# Fitting a nanobody to isochorismatase

The starting design is a 118-residue nanobody that sits against its target, isochorismatase, using all three CDR loops and part of its framework.

Target sequence: MSQGKLIYDIADFYAEIAAILRITTEELAEFESPQEAGVDSVRLLTLSEKWRKRGIDVSFMELAERPGFTAWWELLSARMPVTECEHP

Starting nanobody: QVQLQESGGGLVQPGGSLRLSCAASGSTDGIESMGWYRQVPGKERELVATINTEGETRFADSARGRFTISRGNAKNTVYLQMNNLKPEDTAVYYCWSLEIGDGWTFTWGQGTQVTVSS

Co-folded model of the target and the binder:
């Protein structure tokens, strides 16, 4: 059984953050945290809105209260919509 | 440490306007951005608006078009102008500031009540 198609994976997560910051994913990997990488309140709101449009219901406040990329990814993973990847 | 003082809340009729102010004091040199969130009791906190040191602003969908955010000349004060207020705007409005140094440091204000009711 396929594990269901997660259209959005961790590579997409980092790519989206890098795009908002206008840097490459390689450059983003040099930083230990979103704040080190320069994510500010405008970027936080932009990211939360983009993720919500994908069906990942996370808020600015939830991101603001969580330190680090790992905590963000865990939050997003828990909020991803169930996607049916096959039809009978 | 940063301290935040909100003011300007109150009771207003639907369609009315209020201007909230937030003054930051203390060690403010590291403040990168400021903004507002609101909370209705029993519901999740909702960001309303933010502004950074470069003057970029962004608004939650519920506030877009009716609210504006600006910084005062001293840079350590922000204002939220709220127009065409609706009963659903009733909430405690909190100012916040963000400092980016070794990490993120958010400071949250004490809140000011906005009540929109006839």
């Amino acid at each position: 059984m396929s594990q269901g198609k997660l259209i959005y994976d961790i590579a997409d997560f980092y790519a989206e953050i890098a795009a908002i910051l206008r840097i490459t994913t390689e450059e983003l990997a040099e930083f230990e945290s979103p704040q080190e990488a320069g994510v500010d309140s405008v970027r936080l709101l932009t990211l939360s809105e983009k993720w919500r449009k994908r069906g990942i219901d996370v808020s600015f406040m939830e991101l603001a209260e969580r330190p680090g990329f790992t905590a963000w990814w865990e939050l997003l993973s828990a909020r991803m919509p169930v996607t049916e990847c096959e039809h009978p | 440490q940063v301290q935040l003082q909100e003011s300007g809340g109150g009771l207003v009729q639907p369609g009315g306007s209020l201007r909230l102010s937030c003054a930051a004091s203390g060690s403010t040199d590291g403040i990168e951005s400021m903004g507002w969130y609101r909370q209705v009791p029993g519901k999740e906190r909702e960001l309303v608006a933010t502004i950074n040191t470069e003057g970029e602003t962004r608004f939650a969908d519920s506030a877009r078009g009716r609210f504006t955010i600006s910084r005062g000349n001293a840079k350590n004060t922000v204002y939220l102008q709220m127009n065409n207020l609706k009963p659903e705007d009733t909430a405690v409005y909190y100012c916040w500031s963000l400092e980016i140094g070794d990490g993120w440091t958010f400071t949250w204000g004490q809140g000011t009540q906005v009540t929109v009711s006839s």

Residues are numbered sequentially along each chain, not by an antibody scheme. The structures and changes in binding described here are computed, not measured.

In CDR3, Trp104 lies among the target's Pro34, Gln35, Val39, Leu44, Ala64 and Trp72, and hydrogen-bonds to the Val39 backbone. The binder's Trp96 and Phe106 cover the target's Phe60 and Ala64, while framework residues Tyr37 and Trp108 rest on its Met61. CDR2 makes a more polar set of contacts, including salt bridges. Each trial modifies the working design, the best one so far.

## 1. What do E32H, E56D and F106I do together?

They are computed to be strongly unfavorable, and the nanobody has no reliable placement. Its Glu32 had no steady contact, but Glu56 in CDR2 formed a salt bridge with the target's Arg43, and Phe106 lay against Ala64. Shorter side chains may fall short of those partners, though no single substitution can be blamed.

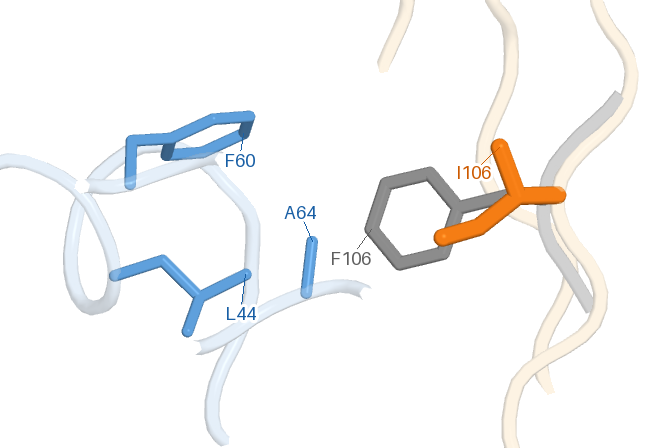
F106I, laid onto the earlier design's pose, near target Leu44, Phe60 and Ala64, with the old side chain gray, the new one orange and the target blue. Throughout, dashed lines are the polar contacts of just the one model drawn; a bond that most other predictions lack is treated as absent in the text.

## 2. How does D102P fare?

Predicted binding is essentially unchanged. Neither aspartate nor proline at this CDR3 position holds a contact with the target, and the loop seems to tolerate the stiffer backbone. The starting design stays.

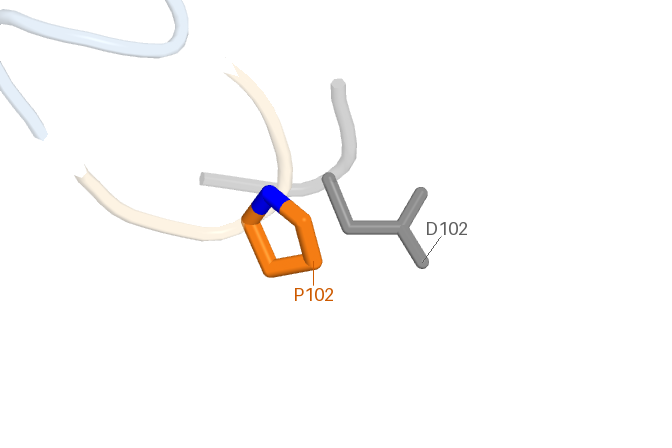
D102P, with no target residue close enough to draw.

## 3. What about E56S, R58M and G103A?

This set is computed to be unfavorable, leaving the pose uncertain. The binder's Arg58 lay along the target's Leu45, hydrogen-bonded to Thr46 and paired with Glu49, while Gly103 only grazed Gln35. Methionine keeps a long nonpolar chain but no charge, and Ser56 cannot form the salt bridge to Arg43. Removing both CDR2 charges may be the cost.

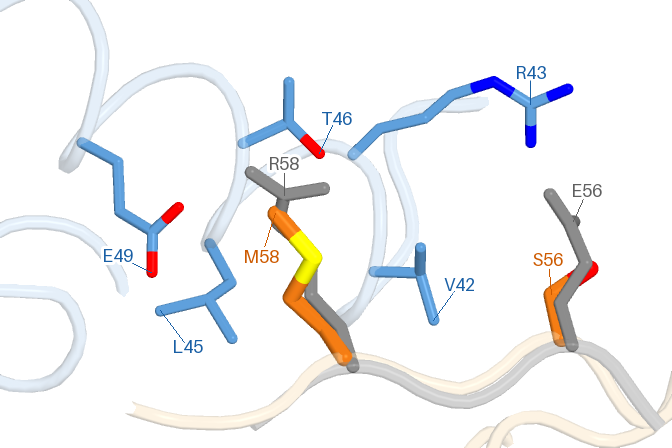
R58M and E56S beside target Val42, Arg43, Leu45, Thr46 and Glu49.

## 4. What happens with E56T, W96E and L98I?

The computed effect is very unfavorable, and no clear binding arrangement emerges. In CDR3, Trp96 covered the target's Ser41 and Phe60, and Leu98 met Asp40. A charged glutamate is a plausible misfit beside a phenyl ring, but Glu56 gives up its salt bridge at the same time.

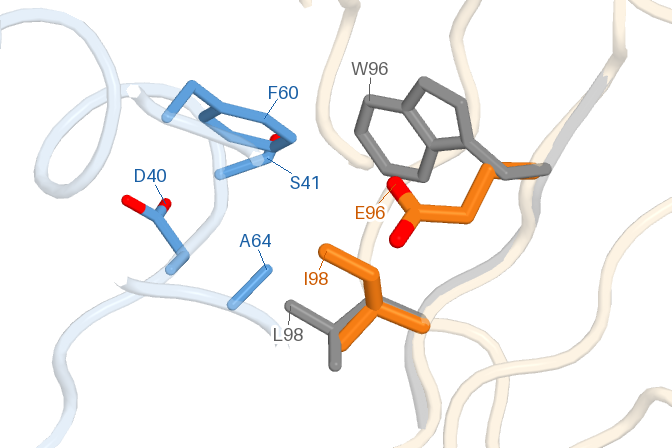
W96E and L98I, laid onto the earlier design's pose, near target Asp40, Ser41, Phe60 and Ala64.

## 5. Does I100K change anything?

It is computed to be about neutral. Ile100 in CDR3 rested on the target's Asp40, yet lysine forms no salt bridge there and merely brushes Gln35. The binder's Gly103 gains a backbone hydrogen bond to Gln35 as Trp104 loses its bond to Val39, perhaps an even trade. Isoleucine stays.

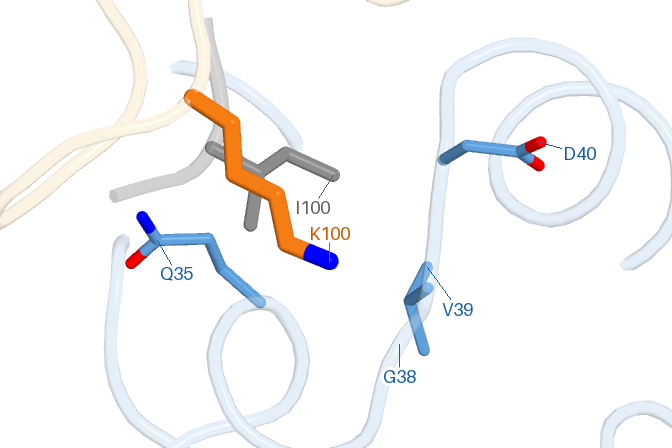
I100K near target Gln35, Gly38, Val39 and Asp40.

## 6. Where do E56G, I100V and F106L lead?

The combination is computed to be unfavorable, without a trustworthy pose. All three side chains shrink, at positions that touched the target's Arg43, Asp40 and Ala64, respectively. Glycine also makes CDR2 more flexible. These effects cannot be separated.

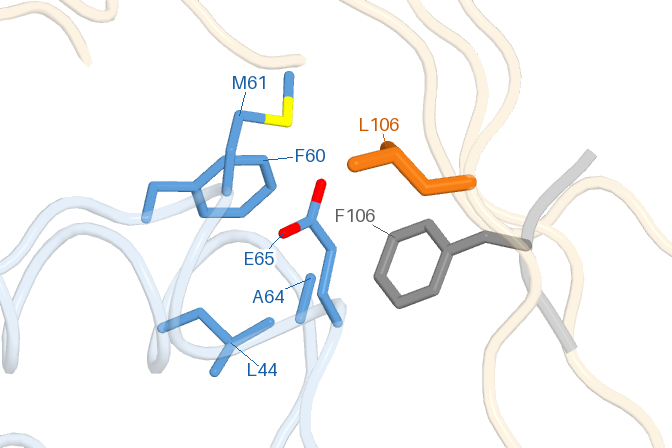
F106L near target Leu44, Phe60, Met61, Ala64 and Glu65.

## 7. What comes of R58H, G101F and W104Y?

Together they are computed to be favorable, and all three enter the working design. His58 keeps arginine's contacts with the target's Leu45 and Thr46, and replaces the Glu49 salt bridge with packing and a hydrogen bond. Tyr104 loses Pro34 and Trp72 but still meets Gln35, Val39, Leu44 and Ala64, keeping the bond to the Val39 backbone. Phe101, like the glycine before it, has no steady partner. The contacts do not reveal the source of the gain.

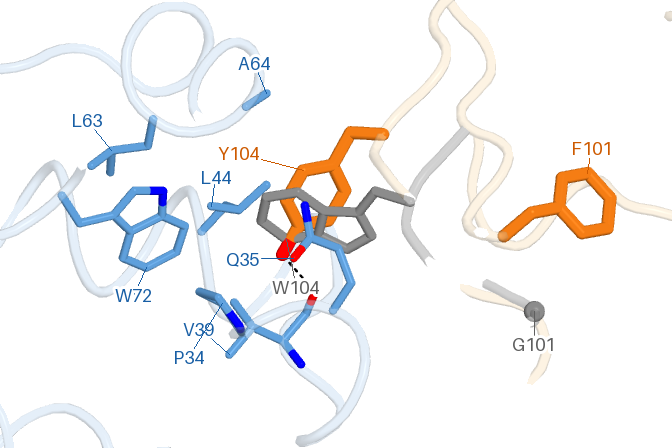
W104Y and G101F with target Pro34, Gln35, Val39, Leu44, Ala64 and Trp72.

## 8. How do N52T, D102P and G103Y play out?

This trio is computed to be favorable and is carried forward. In CDR2, Thr52 gives up asparagine's hydrogen bond to the target's Asp40 and only skims Ser41 and Val42. Pro102 makes a backbone hydrogen bond to Gln35, which Tyr103 touches as lightly as glycine did.

Elsewhere, the binder's Thr50 loses its bond to Ser41, while Glu32 in CDR1 gains bonds to that serine's side chain and backbone, despite nearing the like-charged Asp40. The binder's Asp61 no longer sits close to the acidic Glu49. Since D102P alone was neutral earlier, any benefit from it probably depends on the surrounding changes.

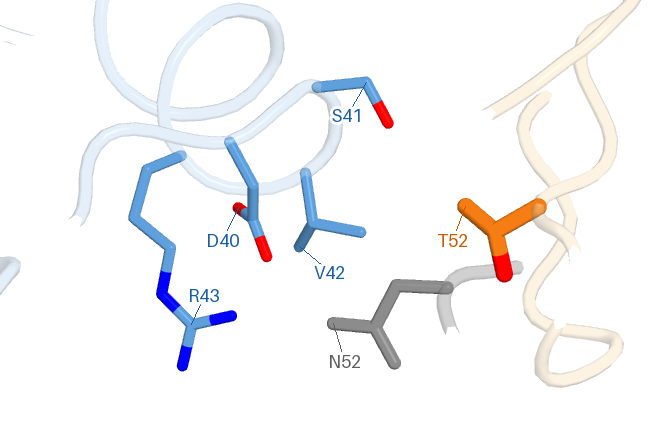
N52T beside target Asp40, Ser41, Val42 and Arg43.

## 9. What is the effect of S33A, F101Y and Y103N?

It is computed to be strongly unfavorable. Phe101 now lies against the target's Gln35 and Glu36 in the working design, whereas tyrosine just grazes Gln35. Binder positions 33 and 103 make only faint contact before and after. Glu32 also loses its bond to the Ser41 backbone, and His58 lets go of Glu49, suggesting a disturbance that spreads across the interface.

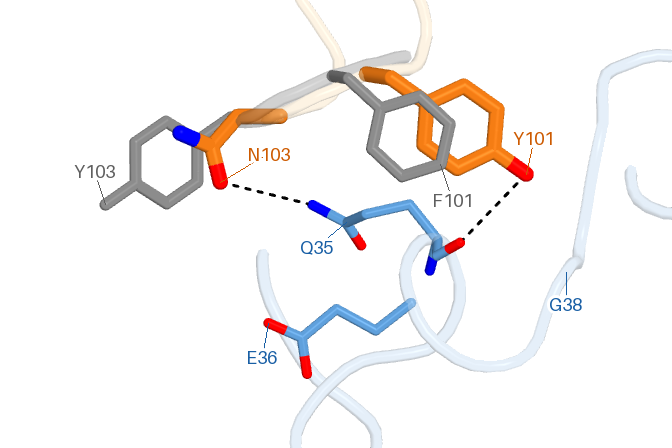
F101Y and Y103N near target Gln35, Glu36 and Gly38.

## 10. How are E32N, E56I and P102A received?

The prediction is very unfavorable. Asn32 removes a charge next to the target's Asp40 but loses glutamate's hydrogen bonds to Ser41, perhaps because it is shorter. Ile56 rests on Val42, as Glu56 does by this stage. Ala102 drops the backbone bond to Gln35, and the binder's Phe101 and Tyr104 loosen their hold on that residue, although Ile100 reaches it. Proline may have been keeping the loop in shape.

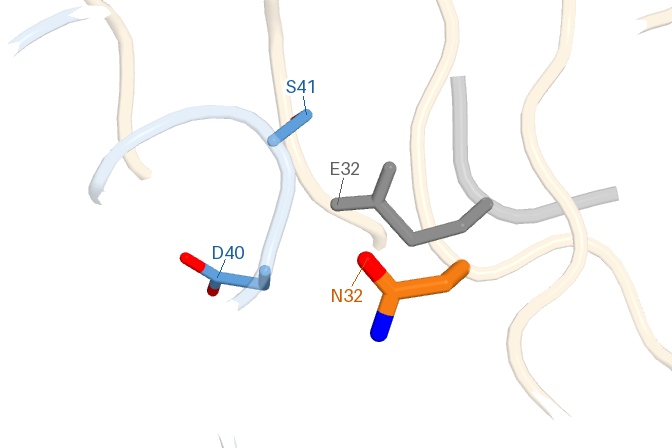
E32N beside target Asp40 and Ser41.

## 11. What does T53I do?

Computed binding hardly moves. This CDR2 position has no lasting target contact as either threonine or isoleucine, so the added hydrophobic surface apparently has nothing to cover. Threonine stays.

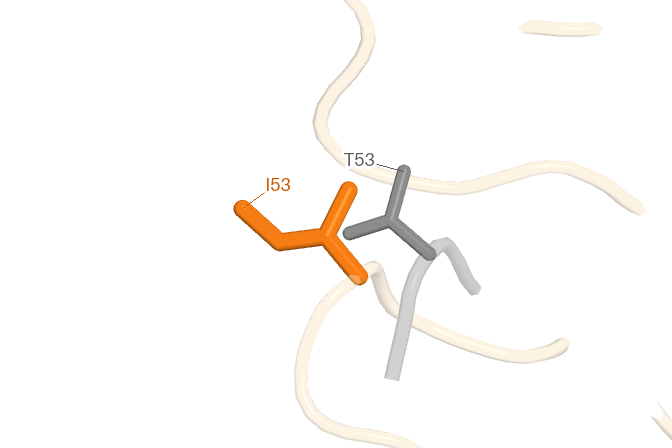
T53I, with no target residue near enough to show.

## 12. What follows from E56F, L98A and P102I?

A large unfavorable change is computed, and the pose cannot be settled. Phenylalanine adds bulk where Glu56 met the target's Val42, alanine trims the leucine that lay on Ser41, and isoleucine frees the backbone that bonded to Gln35. Any of these could contribute.

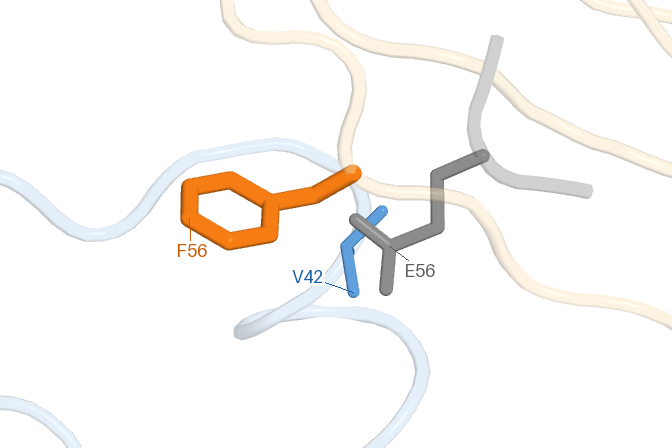
E56F next to target Val42.

## 13. And L98V, I100F and Y104W?

These are computed to be highly unfavorable. Val98 loses contact with the target's Ser41, and Phe100 lies on Gln35 instead of Asp40. Trp104 still occupies its site but lacks tyrosine's hydrogen bonds to the Gln35 and Val39 backbones, and Phe101 slips off Gln35. Tryptophan did bond to Val39 in the starting design, so the trouble may lie in the surrounding loop.

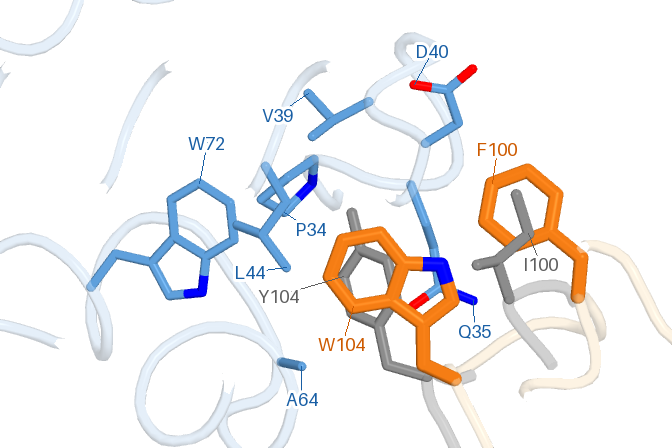
Y104W and I100F with target Pro34, Gln35, Val39, Asp40, Leu44, Ala64 and Trp72.

## 14. How do S33H, P102Q and Y104M turn out?

They come out as strongly unfavorable in the computation, with no dependable pose. Histidine adds bulk where Ser33 skimmed the target's Ser41, and glutamine removes proline's constraint on CDR3. Methionine is hydrophobic but offers neither the flat ring nor the hydroxyl of Tyr104, which may matter among the target's Pro34, Leu44 and Ala64.

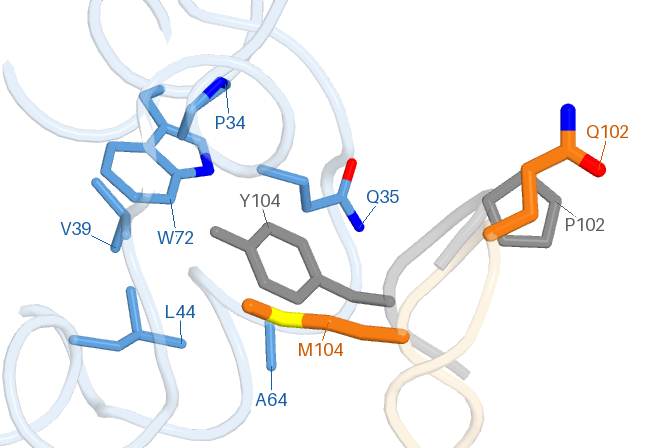
Y104M and P102Q near target Pro34, Gln35, Val39, Leu44, Ala64 and Trp72.

## 15. What do F101M, P102K and Y104G bring?

The computed result is very unfavorable, and the nanobody shifts on the target. Met101 loses the contacts with Gln35 and Glu36, and Lys102 only brushes Gln35. Gly104 makes a backbone hydrogen bond with the target's Ala64, probably a poor replacement for an entire aromatic side chain. The binder's Glu56 also leaves Val42.

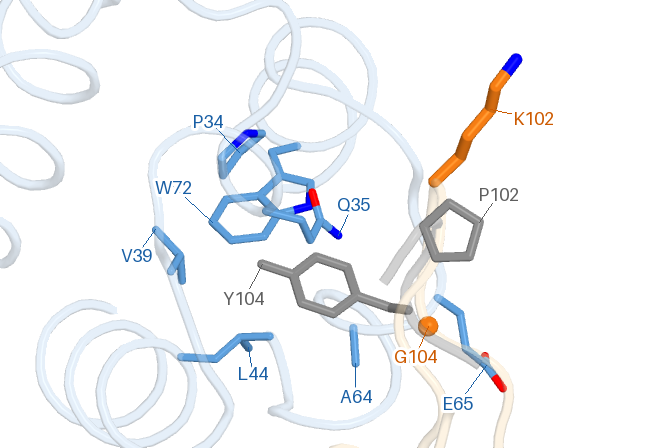
Y104G and P102K with target Pro34, Gln35, Val39, Leu44, Ala64, Glu65 and Trp72.

## 16. What happens with S33N, I100M and Y104S?

The set is computed to be strongly unfavorable, and the placement is unresolved. Asparagine enlarges a CDR1 residue beside the target's Ser41, methionine replaces the branched chain on Asp40, and serine removes the ring at binder position 104. Their individual effects cannot be read from this trial.

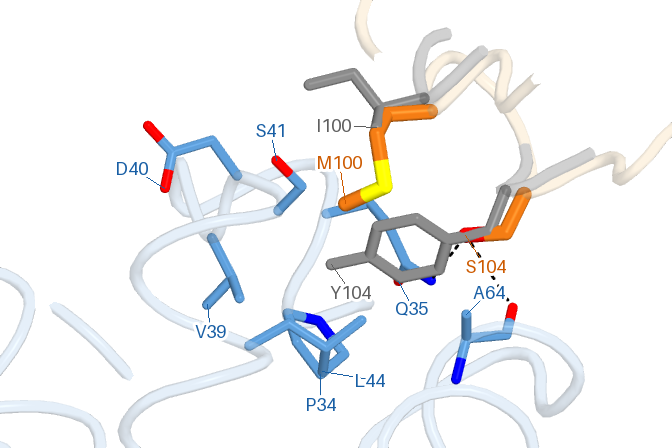
Y104S and I100M near target Pro34, Gln35, Val39, Asp40, Ser41, Leu44 and Ala64.

## 17. What does Y104S do alone?

By itself it is computed to be strongly unfavorable, again leaving no convincing pose. Serine keeps a hydroxyl but is presumably too short to fill the space among the target's Pro34, Leu44 and Ala64, or to reach the Gln35 and Val39 backbones. This is direct evidence that the modelled interface depends on Tyr104.

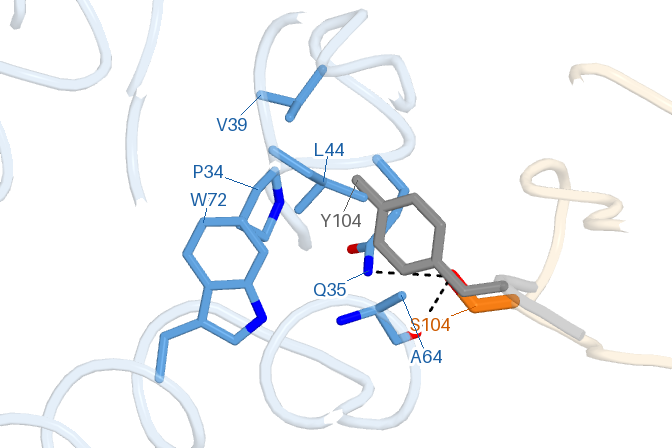
Y104S with target Pro34, Gln35, Val39, Leu44, Ala64 and Trp72.

## 18. How does F106V fare?

The substitution is computed to be strongly favorable and is kept. Phe106 touched the target's Phe60, Met61 and Ala64, and valine retains the latter two. The binder's Trp96 now reaches Met61 and Ile100 reaches Gln35, while Arg45 leaves Met61 and His58 stops packing against Glu49. The smaller side chain may let its neighbors settle more closely. Isoleucine and leucine here appeared only alongside other substitutions in the starting design, so they are not a fair comparison.

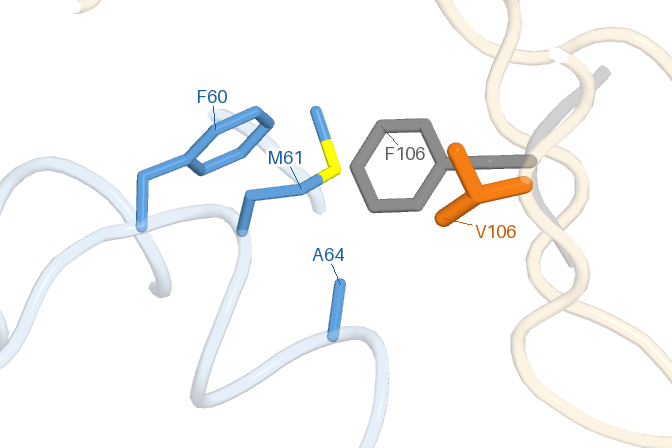
F106V beside target Phe60, Met61 and Ala64.

## What this target wants from a binder

The best design carries N52T, R58H, G101F, D102P, G103Y, W104Y and F106V. Its predicted binding is far better than that of the start, and its interface is modelled with confidence.

Final nanobody: QVQLQESGGGLVQPGGSLRLSCAASGSTDGIESMGWYRQVPGKERELVATITTEGETHFADSARGRFTISRGNAKNTVYLQMNNLKPEDTAVYYCWSLEIFPYYTVTWGQGTQVTVSS

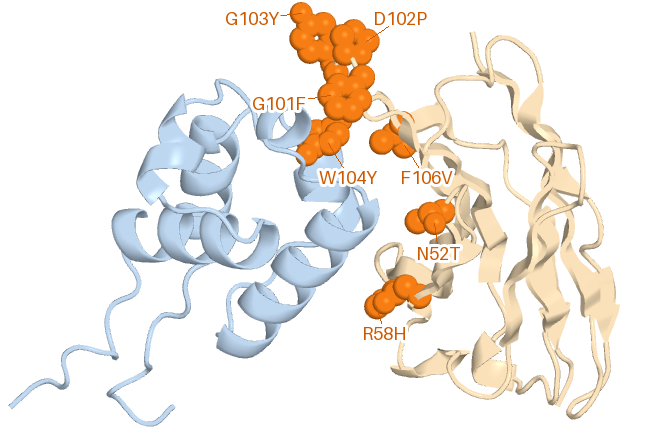
The final complex, with the target pale blue, the binder pale orange and side chains that differ from the start as orange spheres.

The predictions favor an aromatic anchor at binder position 104. Tyrosine there sits among the target's Pro34, Gln35, Leu44, Ala64 and Trp72 and hydrogen-bonds to the Val39 backbone. Nearby, they favor a compact valine at 106, with Trp96, Leu98, Tyr37 and Trp108 completing the cover over the target's Phe60, Met61 and Ala64.

The other preferences rest mainly on combined substitutions and are less certain. The binder's Ile100 and Phe101 pack against the target's Gln35, and Pro102 offers it a backbone hydrogen bond. Glu32 supplies hydrogen bonds to the target's Ser41, and His58 pairs packing on Leu45 with a bond to Glu49.

Above all, the predictions argue against a small side chain at 104. Sets that replaced the binder's Glu56, Trp96, Leu98 or Pro102 also fared poorly, though none of those replacements was tested alone. Adding hydrophobic bulk away from the target, as at 53, or a positive charge at 100 brings no computed gain.